Scientist: An arginine stands out on a loop between a strand and a helix in our target, the endoribonuclease YbeY from Chloroflexota. We have a 67-residue minibinder against that site.

Target: MSYIVDVQSTRRYPLPFARAVAAAANEAMTFESVSNGAAVTLLLTDEEYIRELNRQFRDEDYSTDVLSFPAGEPMPGDENLLEYLGDIAISVPIAERQAAGKGHDTVSELQLLAVHGILHLLGYDHLDPAEKKTMWEKQALILKKLGIGEIQPTEDNHDE

Starting binder: MKKIRKYKDGNKRVLVDGNYVFAYYIDDDEGFRSVRVYFLDENDEDKVIEIAKKVFGPDFKFEKEEQ

Here is the predicted structure of the unmutated complex.
């Protein structure tokens, strides 16, 4: 058993959404050779909930498509769980609108956001051009393995 | 290719899709609130049984649910 992915929701989203984001997370962790037994939580949520998370953690009050929360203290429990990566929150309504604007389905957009969130939890960032190039290249390769390599990230993610 | 395998015990569900094992509770609205997913290096029945018992307890009954 390689990885544990907990998918939670604040609303009743279809089970295929959970399958899709779990598959994307597993692919990203496999691609990055994350240690066996690592775990991550993905929360599928609405626009208002993610806006509130953003307000609490950042000094800005705006909604966004994805937030990543790296793990702090190790969780008590199974000692074979060597690494908890953290939590990722994804706004399904924003993903729906972004997918529609790009001409592809919501499931594919959710997978893109899940991969992006995993890479952030692993410490990739786009603070400078070299880091951005590395992160985008890894993201593109992972999406290709998922069969959605044509999908481009949304530039509106307030970091460039 | 391989069929998706489903098992049930009351409101508990185990779904096996390739190397993924999904353990969850069903809801009246056919949505999910929480799904634990295990990614396996190699899918075998002993691992599926182990996971189901870990998530739901040793008394999980593996009634097959046909699609």
């Amino acid at each position: 058993m390689s990885y544990i992915v907990d998918v939670q929701s604040t609303r009743r989203y279809p089970l295929p959404f959970a399958r899709a984001v779990a598959a994307a997370a597993n692919e990203a962790m496999t691609f990055e050779s994350v240690s066996n037994g690592a775990a991550v939580t993905l929360l599928l949520t609405d626009e208002e909930y993610i806006r509130e998370l953003n307000r609490q953690f950042r000094d800005e009050d705006y909604s966004t498509d994805v937030l990543s929360f790296p793990a702090g203290e190790p969780m008590p429990g199974d000692e074979n769980l060597l690494e908890y990566l953290g939590d990722i929150a994804i706004s399904v309504p924003i993903a729906e609108r972004q997918a529609a604007g790009k001409g592809h389905d919501t499931v594919s957009e959710l997978q893109l956001l899940a991969v992006h969130g995993i890479l952030h939890l692993l410490g990739y960032d786009h603070l400078d051009p070299a880091e951005k190039k590395t992160m985008w290249e890894k993201q593109a390769l992972i999406l290709k393995k998922l069969g959605i390599g044509e999908i481009q990230p949304t530039e509106d993610n307030h970091d460039e | 290719m391989k069929k998706i395998r489903k098992y049930k015990d009351g409101n508990k569900r185990v779904l096996v899709d390739g190397n993924y094992v999904f353990a969850y509770y069903i809801d009246d609205d056919e949505g999910f609130r929480s799904v634990r997913v295990y990614f396996l290096d190699e899918n075998d029945e002993d691992k599926v049984i182990e996971i189901a018992k870990k998530v739901f307890g040793p008394d999980f009954k593996f009634e097959k649910e046909e699609q």

How does it sit?

Colleague: All structures and binding outcomes here are computed predictions, not measurements. The binder's fourth strand pairs with the target's strand, from Ser2 to Ser9, while its sheet lies against the helix carrying Leu15 and Arg19. That loop arginine is Arg12. The best design so far always serves as the template.

Scientist: The first candidate is G31N+F32V+R33L. The binder's Gly31 grazes target Arg12 and Tyr13, Phe32 nestles among Val7, Tyr13, Leu15, Ala18 and their neighbors, and Arg33 pairs its backbone with Ser9. What's the predicted binding outcome?

Colleague: A reduction. No reliable pose emerges. Valine may be too small to replace the ring, but the three changes can't be separated.

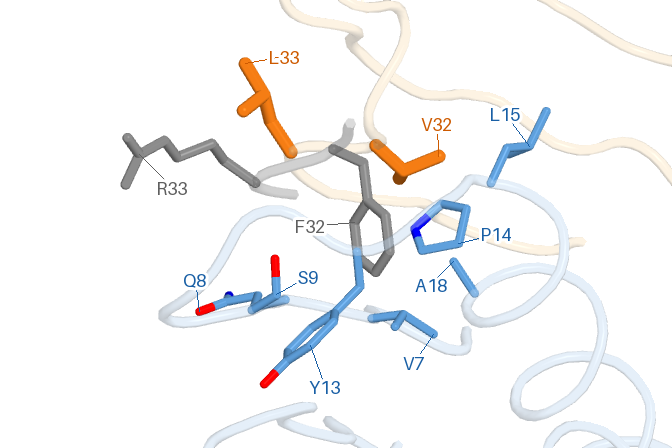
F32V and R33L near target Val7, Ser9, Tyr13 and Leu15, with old side chains gray, new ones orange and target residues blue. Here and below, any dashes link polar atoms that lie close in one sampled model; the text goes by what most predictions agree on, which may be fewer bonds.

Scientist: The binder's Arg33 also puts a positive charge near target Arg12. With R33H, would it lose its grip?

Colleague: No, the predicted grip stays about the same. The pose is uncertain, though, so I can't say what histidine touches.

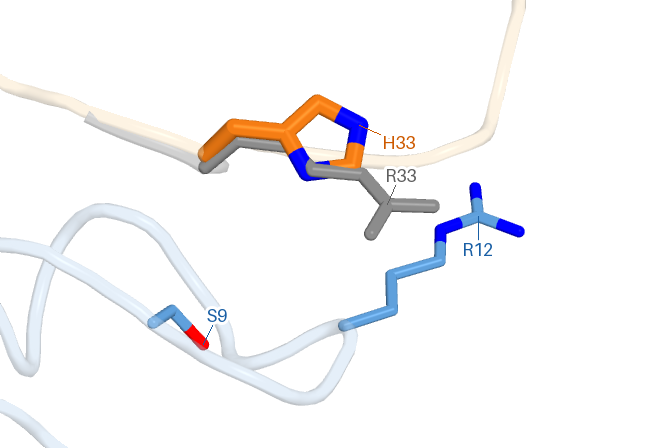
R33H beside target Ser9 and Arg12.

Scientist: Would R33Q, at that same spot by target Ser9 and Arg12, be a gain or a loss?

Colleague: Neither, as predicted. Glutamine keeps the backbone hydrogen bond to Ser9 and removes the like charge, which suggests that repulsion costs little.

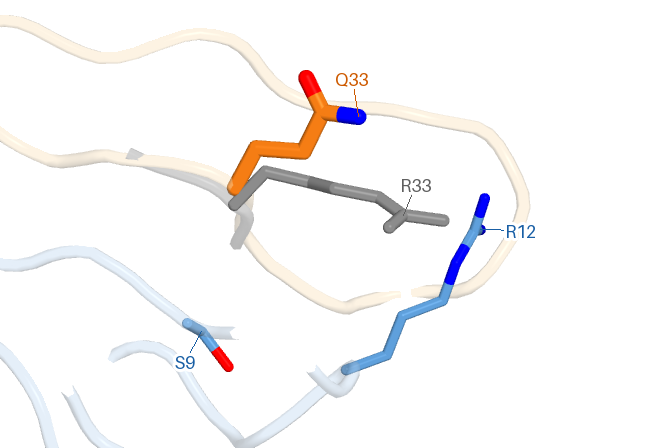
R33Q with target Ser9 and Arg12.

Scientist: Phe22, on the binder's third strand, rests against target Arg19. Would F22M disrupt binding?

Colleague: No, it enhances predicted binding. Methionine touches target Leu15 as well as Arg19, although the binder's Tyr38 loses contact with Met1. A flexible, nonpolar chain may follow the helix surface better than a rigid ring. F22M joins the template.

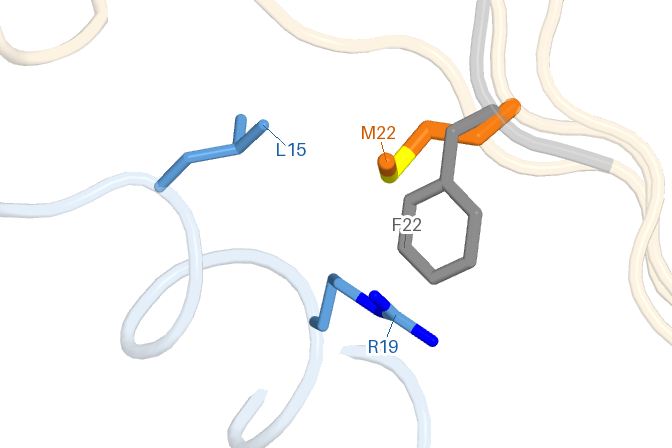
F22M with target Leu15 and Arg19.

Scientist: Arg36, on the binder's fourth strand, lies against target Ile4 and forms a salt bridge with Asp6. Is R36L a neutral change?

Colleague: Yes, it's predicted to be neutral. Leucine touches both residues without the salt bridge, and the binder's Arg33 slips off Arg12. Perhaps nonpolar contact makes up for the charge pair. The template keeps arginine.

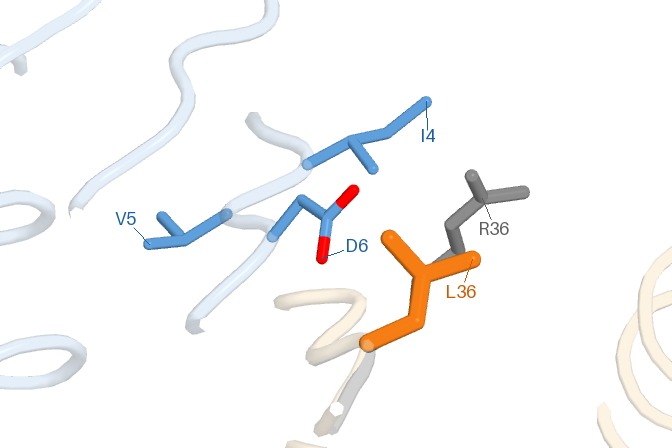
R36L over target Ile4, Val5 and Asp6.

Scientist: Next is Y20F+F32K+D41R. In the template, Tyr20 brushes target Arg19, and Asp41 hydrogen-bonds to Met1. Phe32 reaches Leu44 in its pocket and makes a backbone bond with Tyr13. What happens to predicted binding?

Colleague: It falls, and the model can't place the binder with confidence. Burying lysine's charge in a largely nonpolar pocket is a plausible cause, though the other changes may contribute.

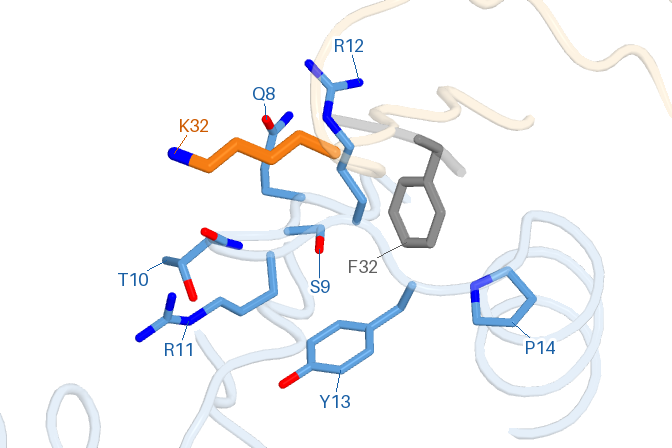
F32K laid onto the earlier design's pose, near target Ser9, Arg12, Tyr13 and Pro14.

Scientist: Consider Y24H+F32I+S34D. The binder's Tyr24 leans on target Leu15, Phe32 occupies the pocket, and Ser34 skims Val7 and Gln8. Would the grip weaken?

Colleague: Yes, it's expected to loosen, again without a dependable pose. Both rings touching Leu15 change at once, so lost nonpolar packing could explain it, but no single change can be blamed.

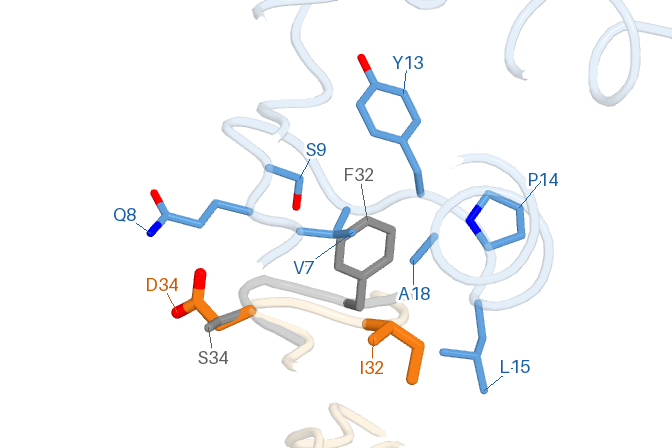
F32I and S34D near target Val7, Gln8, Tyr13 and Leu15.

Scientist: Asn43 sits in a binder loop and makes no lasting contact with the target. Is N43V a gain or a loss?

Colleague: A large predicted gain, and it goes into the template. Valine makes no lasting contact either, so the contacts don't explain it. An effect on the binder's own fold is only a guess.

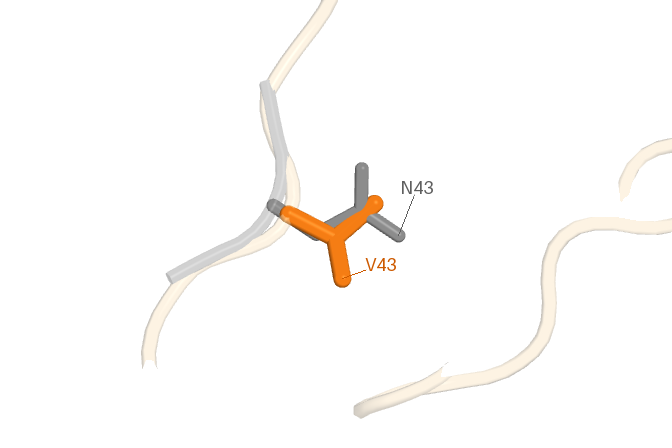
N43V, with no target residue close enough to be drawn.

Scientist: Now D27E+R33S+L40I. The binder's Asp27 forms a salt bridge with target Arg12, Arg33 lies against that arginine and bonds to Ser9, and Leu40 lightly touches Met1 and Ser2. Would this disrupt binding?

Colleague: Yes, in the prediction it does. Glutamate only grazes Arg12, with no salt bridge. Serine keeps the backbone bond but leaves Arg12, and isoleucine behaves much like leucine. The weaker hold on Arg12 is a likely cause, though no change is isolated.

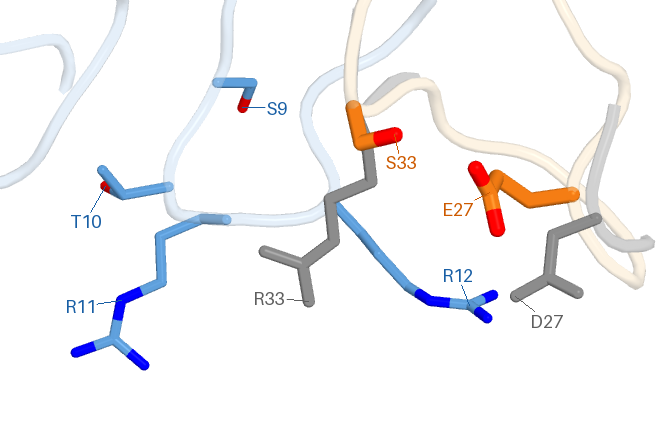
R33S and D27E near target Ser9, Arg11 and Arg12.

Scientist: The binder has its own Leu15, on its second strand, with no persistent target contact. Is L15E neutral?

Colleague: Yes, by the prediction. Glutamate forms a salt bridge with target Arg19, but an exposed charge pair competes with water and may add little. The template stays as it is.

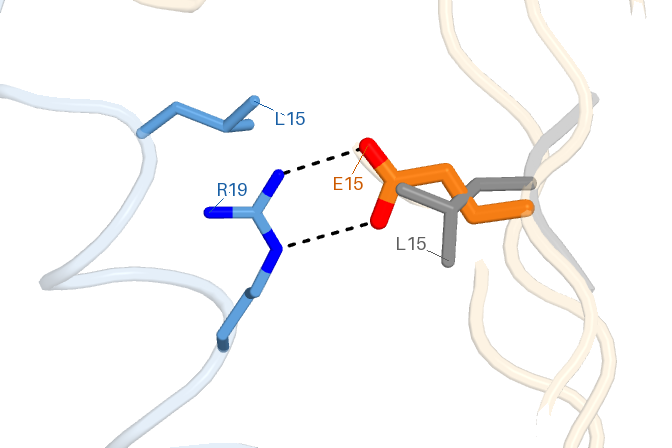
The binder's L15E with target Leu15 and Arg19.

Scientist: Back to the binder's Arg33, bonded to target Ser9 and lying against Arg12. What's the binding outcome of R33Y?

Colleague: A predicted reduction. Tyrosine keeps the backbone bond, touches Arg11 and Arg12, and hydrogen-bonds to Arg12. Those contacts look favorable, so they don't account for the drop.

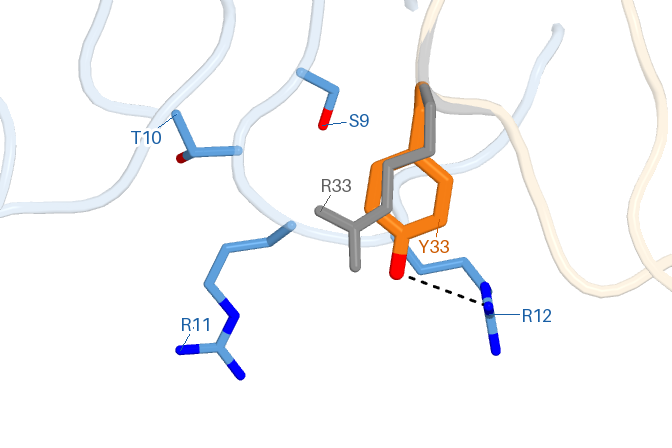
R33Y beside target Ser9, Thr10, Arg11 and Arg12.

Scientist: Tyr38, on the binder's fourth strand, covers target Ile4. Would Y38L cost it any grip?

Colleague: Yes, the modelled grip loosens greatly. Leucine still touches Ile4, so the contacts alone don't show why. The broad ring may cover it better or support the binder's sheet.

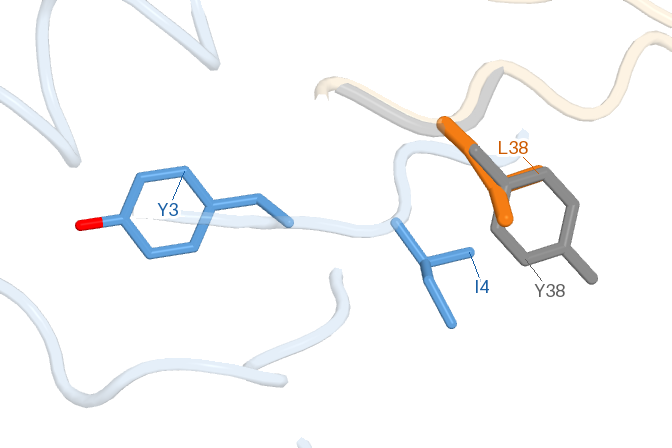
Y38L beside target Tyr3 and Ile4.

Scientist: Take F32L+V35N+V37L. Besides Phe32 in its pocket, this involves the binder's Val35 and Val37, which pair with target Val7 and Val5 and face Ala18 and Ala22, respectively. Gain or loss?

Colleague: A large predicted loss, with no trustworthy pose. It removes the ring, puts a polar group by Ala18 and adds bulk by Ala22. Asparagine also suits strands less well than valine. Any of these could contribute.

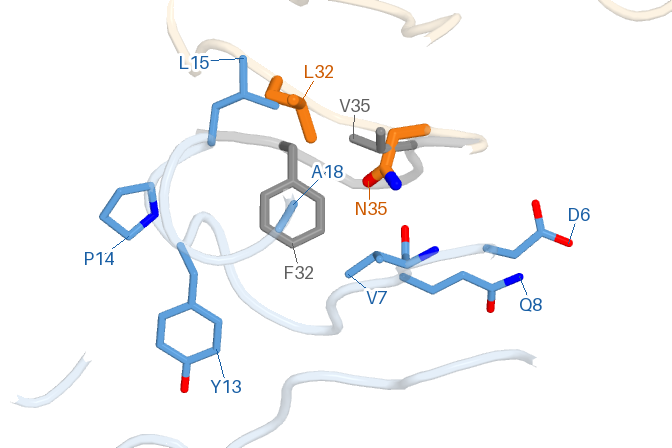
F32L and V35N laid onto the earlier design's pose, near target Val7, Tyr13, Leu15 and Ala18.

Scientist: Would F32I alone disrupt binding? The binder's ring spans target Val7 to Ser9, Tyr13 to Leu15, Ala18 and Leu44.

Colleague: Yes, predicted binding suffers. Isoleucine keeps only the contact with Leu15, and the backbone bond to Tyr13 goes. With this change isolated, I'd infer that being nonpolar isn't enough, and that the pocket suits the ring's reach and shape.

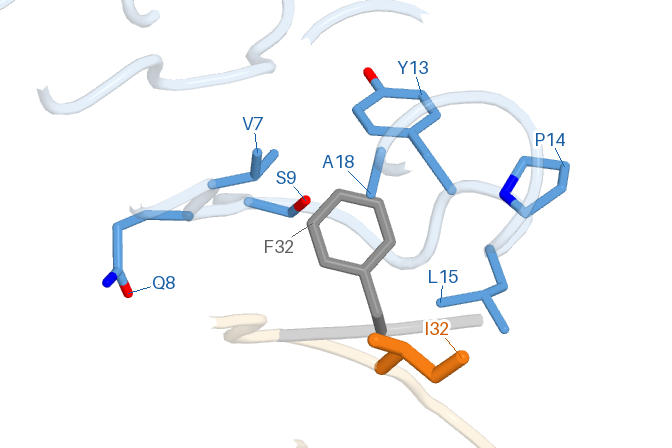
F32I among target Val7, Ser9, Tyr13, Pro14, Leu15 and Ala18.

Scientist: Then there's D27Q+F32S+S34K, at the binder's salt bridge to target Arg12, its pocket ring, and its light contact with Val7 and Gln8. Is that neutral?

Colleague: No, it's predicted to be highly detrimental, and the pose is unresolved. Glutamine can't form a salt bridge, serine can't fill the pocket, and lysine adds positive charge near an arginine-bearing loop. Their separate effects are unknown.

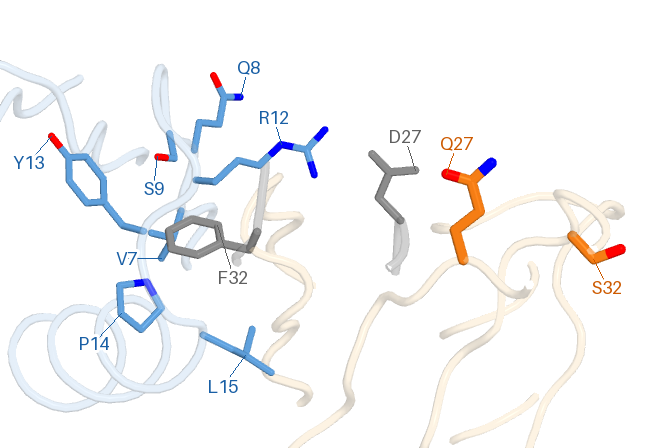
F32S and D27Q laid onto the earlier design's pose, near target Val7, Arg12, Tyr13 and Leu15.

Scientist: What's the predicted outcome of L15E+R33Y+V35A? The binder's Leu15 has no steady partner, Arg33 meets target Ser9 and Arg12, and Val35 pairs with Val7 and touches Ala18.

Colleague: An improvement, so all three enter the template. Glutamate bridges to Arg19, tyrosine lies on Arg12, and both backbone pairings survive, though alanine no longer reaches Ala18. The binder's Ser34 gains a hydrogen bond to Gln8, while its Lys6 comes near the like-charged Arg19. Its Phe32 stops packing against Gln8, and its Arg36 against Asp6, though that salt bridge remains.

Alone, L15E is predicted to be neutral and R33Y harmful. The smaller alanine may let the strand settle differently, but V35A never appears alone, so the credit belongs to the combination.

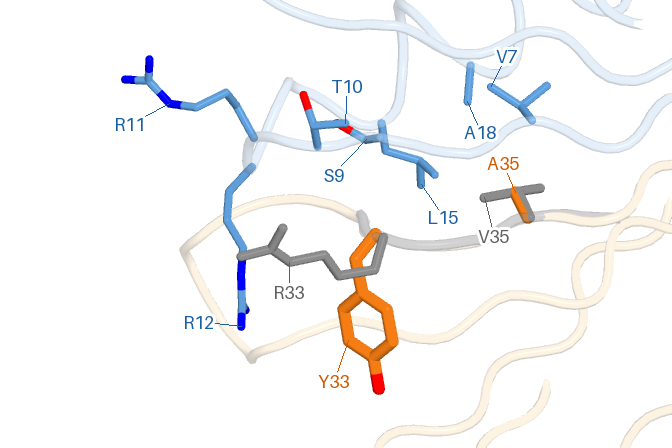
R33Y and V35A near target Val7, Ser9, Arg12 and Ala18.

Scientist: Which design is best overall?

Colleague: That one, carrying L15E+F22M+R33Y+V35A+N43V. Its predicted binding is far better than the starting binder's, and its interface is modelled with confidence.

Final binder: MKKIRKYKDGNKRVEVDGNYVMAYYIDDDEGFYSARVYFLDEVDEDKVIEIAKKVFGPDFKFEKEEQ

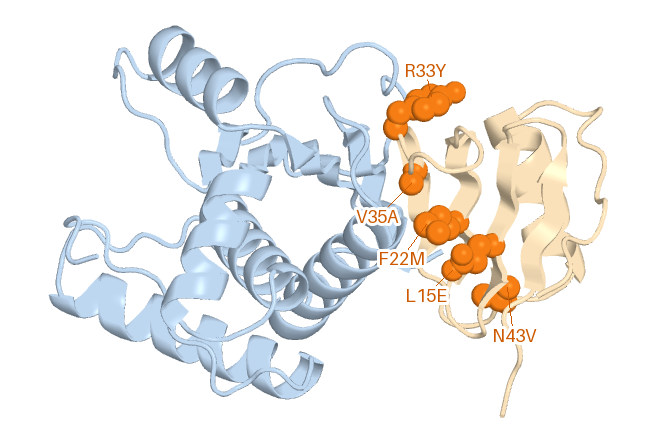
The whole final complex, with the target pale blue, the binder pale orange and side chains that differ from the start as orange spheres.

Scientist: So what does this target want from a binder?

Colleague: The predictions favor a strand that extends the target's sheet, with binder positions 33, 35, 37 and 39 pairing along Ser9 to Ser2. They favor aromatic rings at 32, in the pocket by target Tyr13 and Leu15, and at 38, over Ile4. Against the helix, flexible Met22 is preferred to phenylalanine, and the best design keeps compact nonpolar residues at 35 and 37, with Tyr24 and Phe39 alongside. Away from the target, valine is strongly favored over asparagine at 43.

In that design, the binder's Asp27 and Glu30 pair with target Arg12 and its Glu15 with Arg19, although a lone salt bridge gained at 15 or lost at 36 makes little predicted difference. Position 33 tolerates glutamine, while tyrosine is favored there only together with L15E+V35A. The predictions argue against replacing the rings at 32 or 38 with smaller aliphatic side chains and, less directly, against polar groups in the pocket or loosening the hold on Arg12.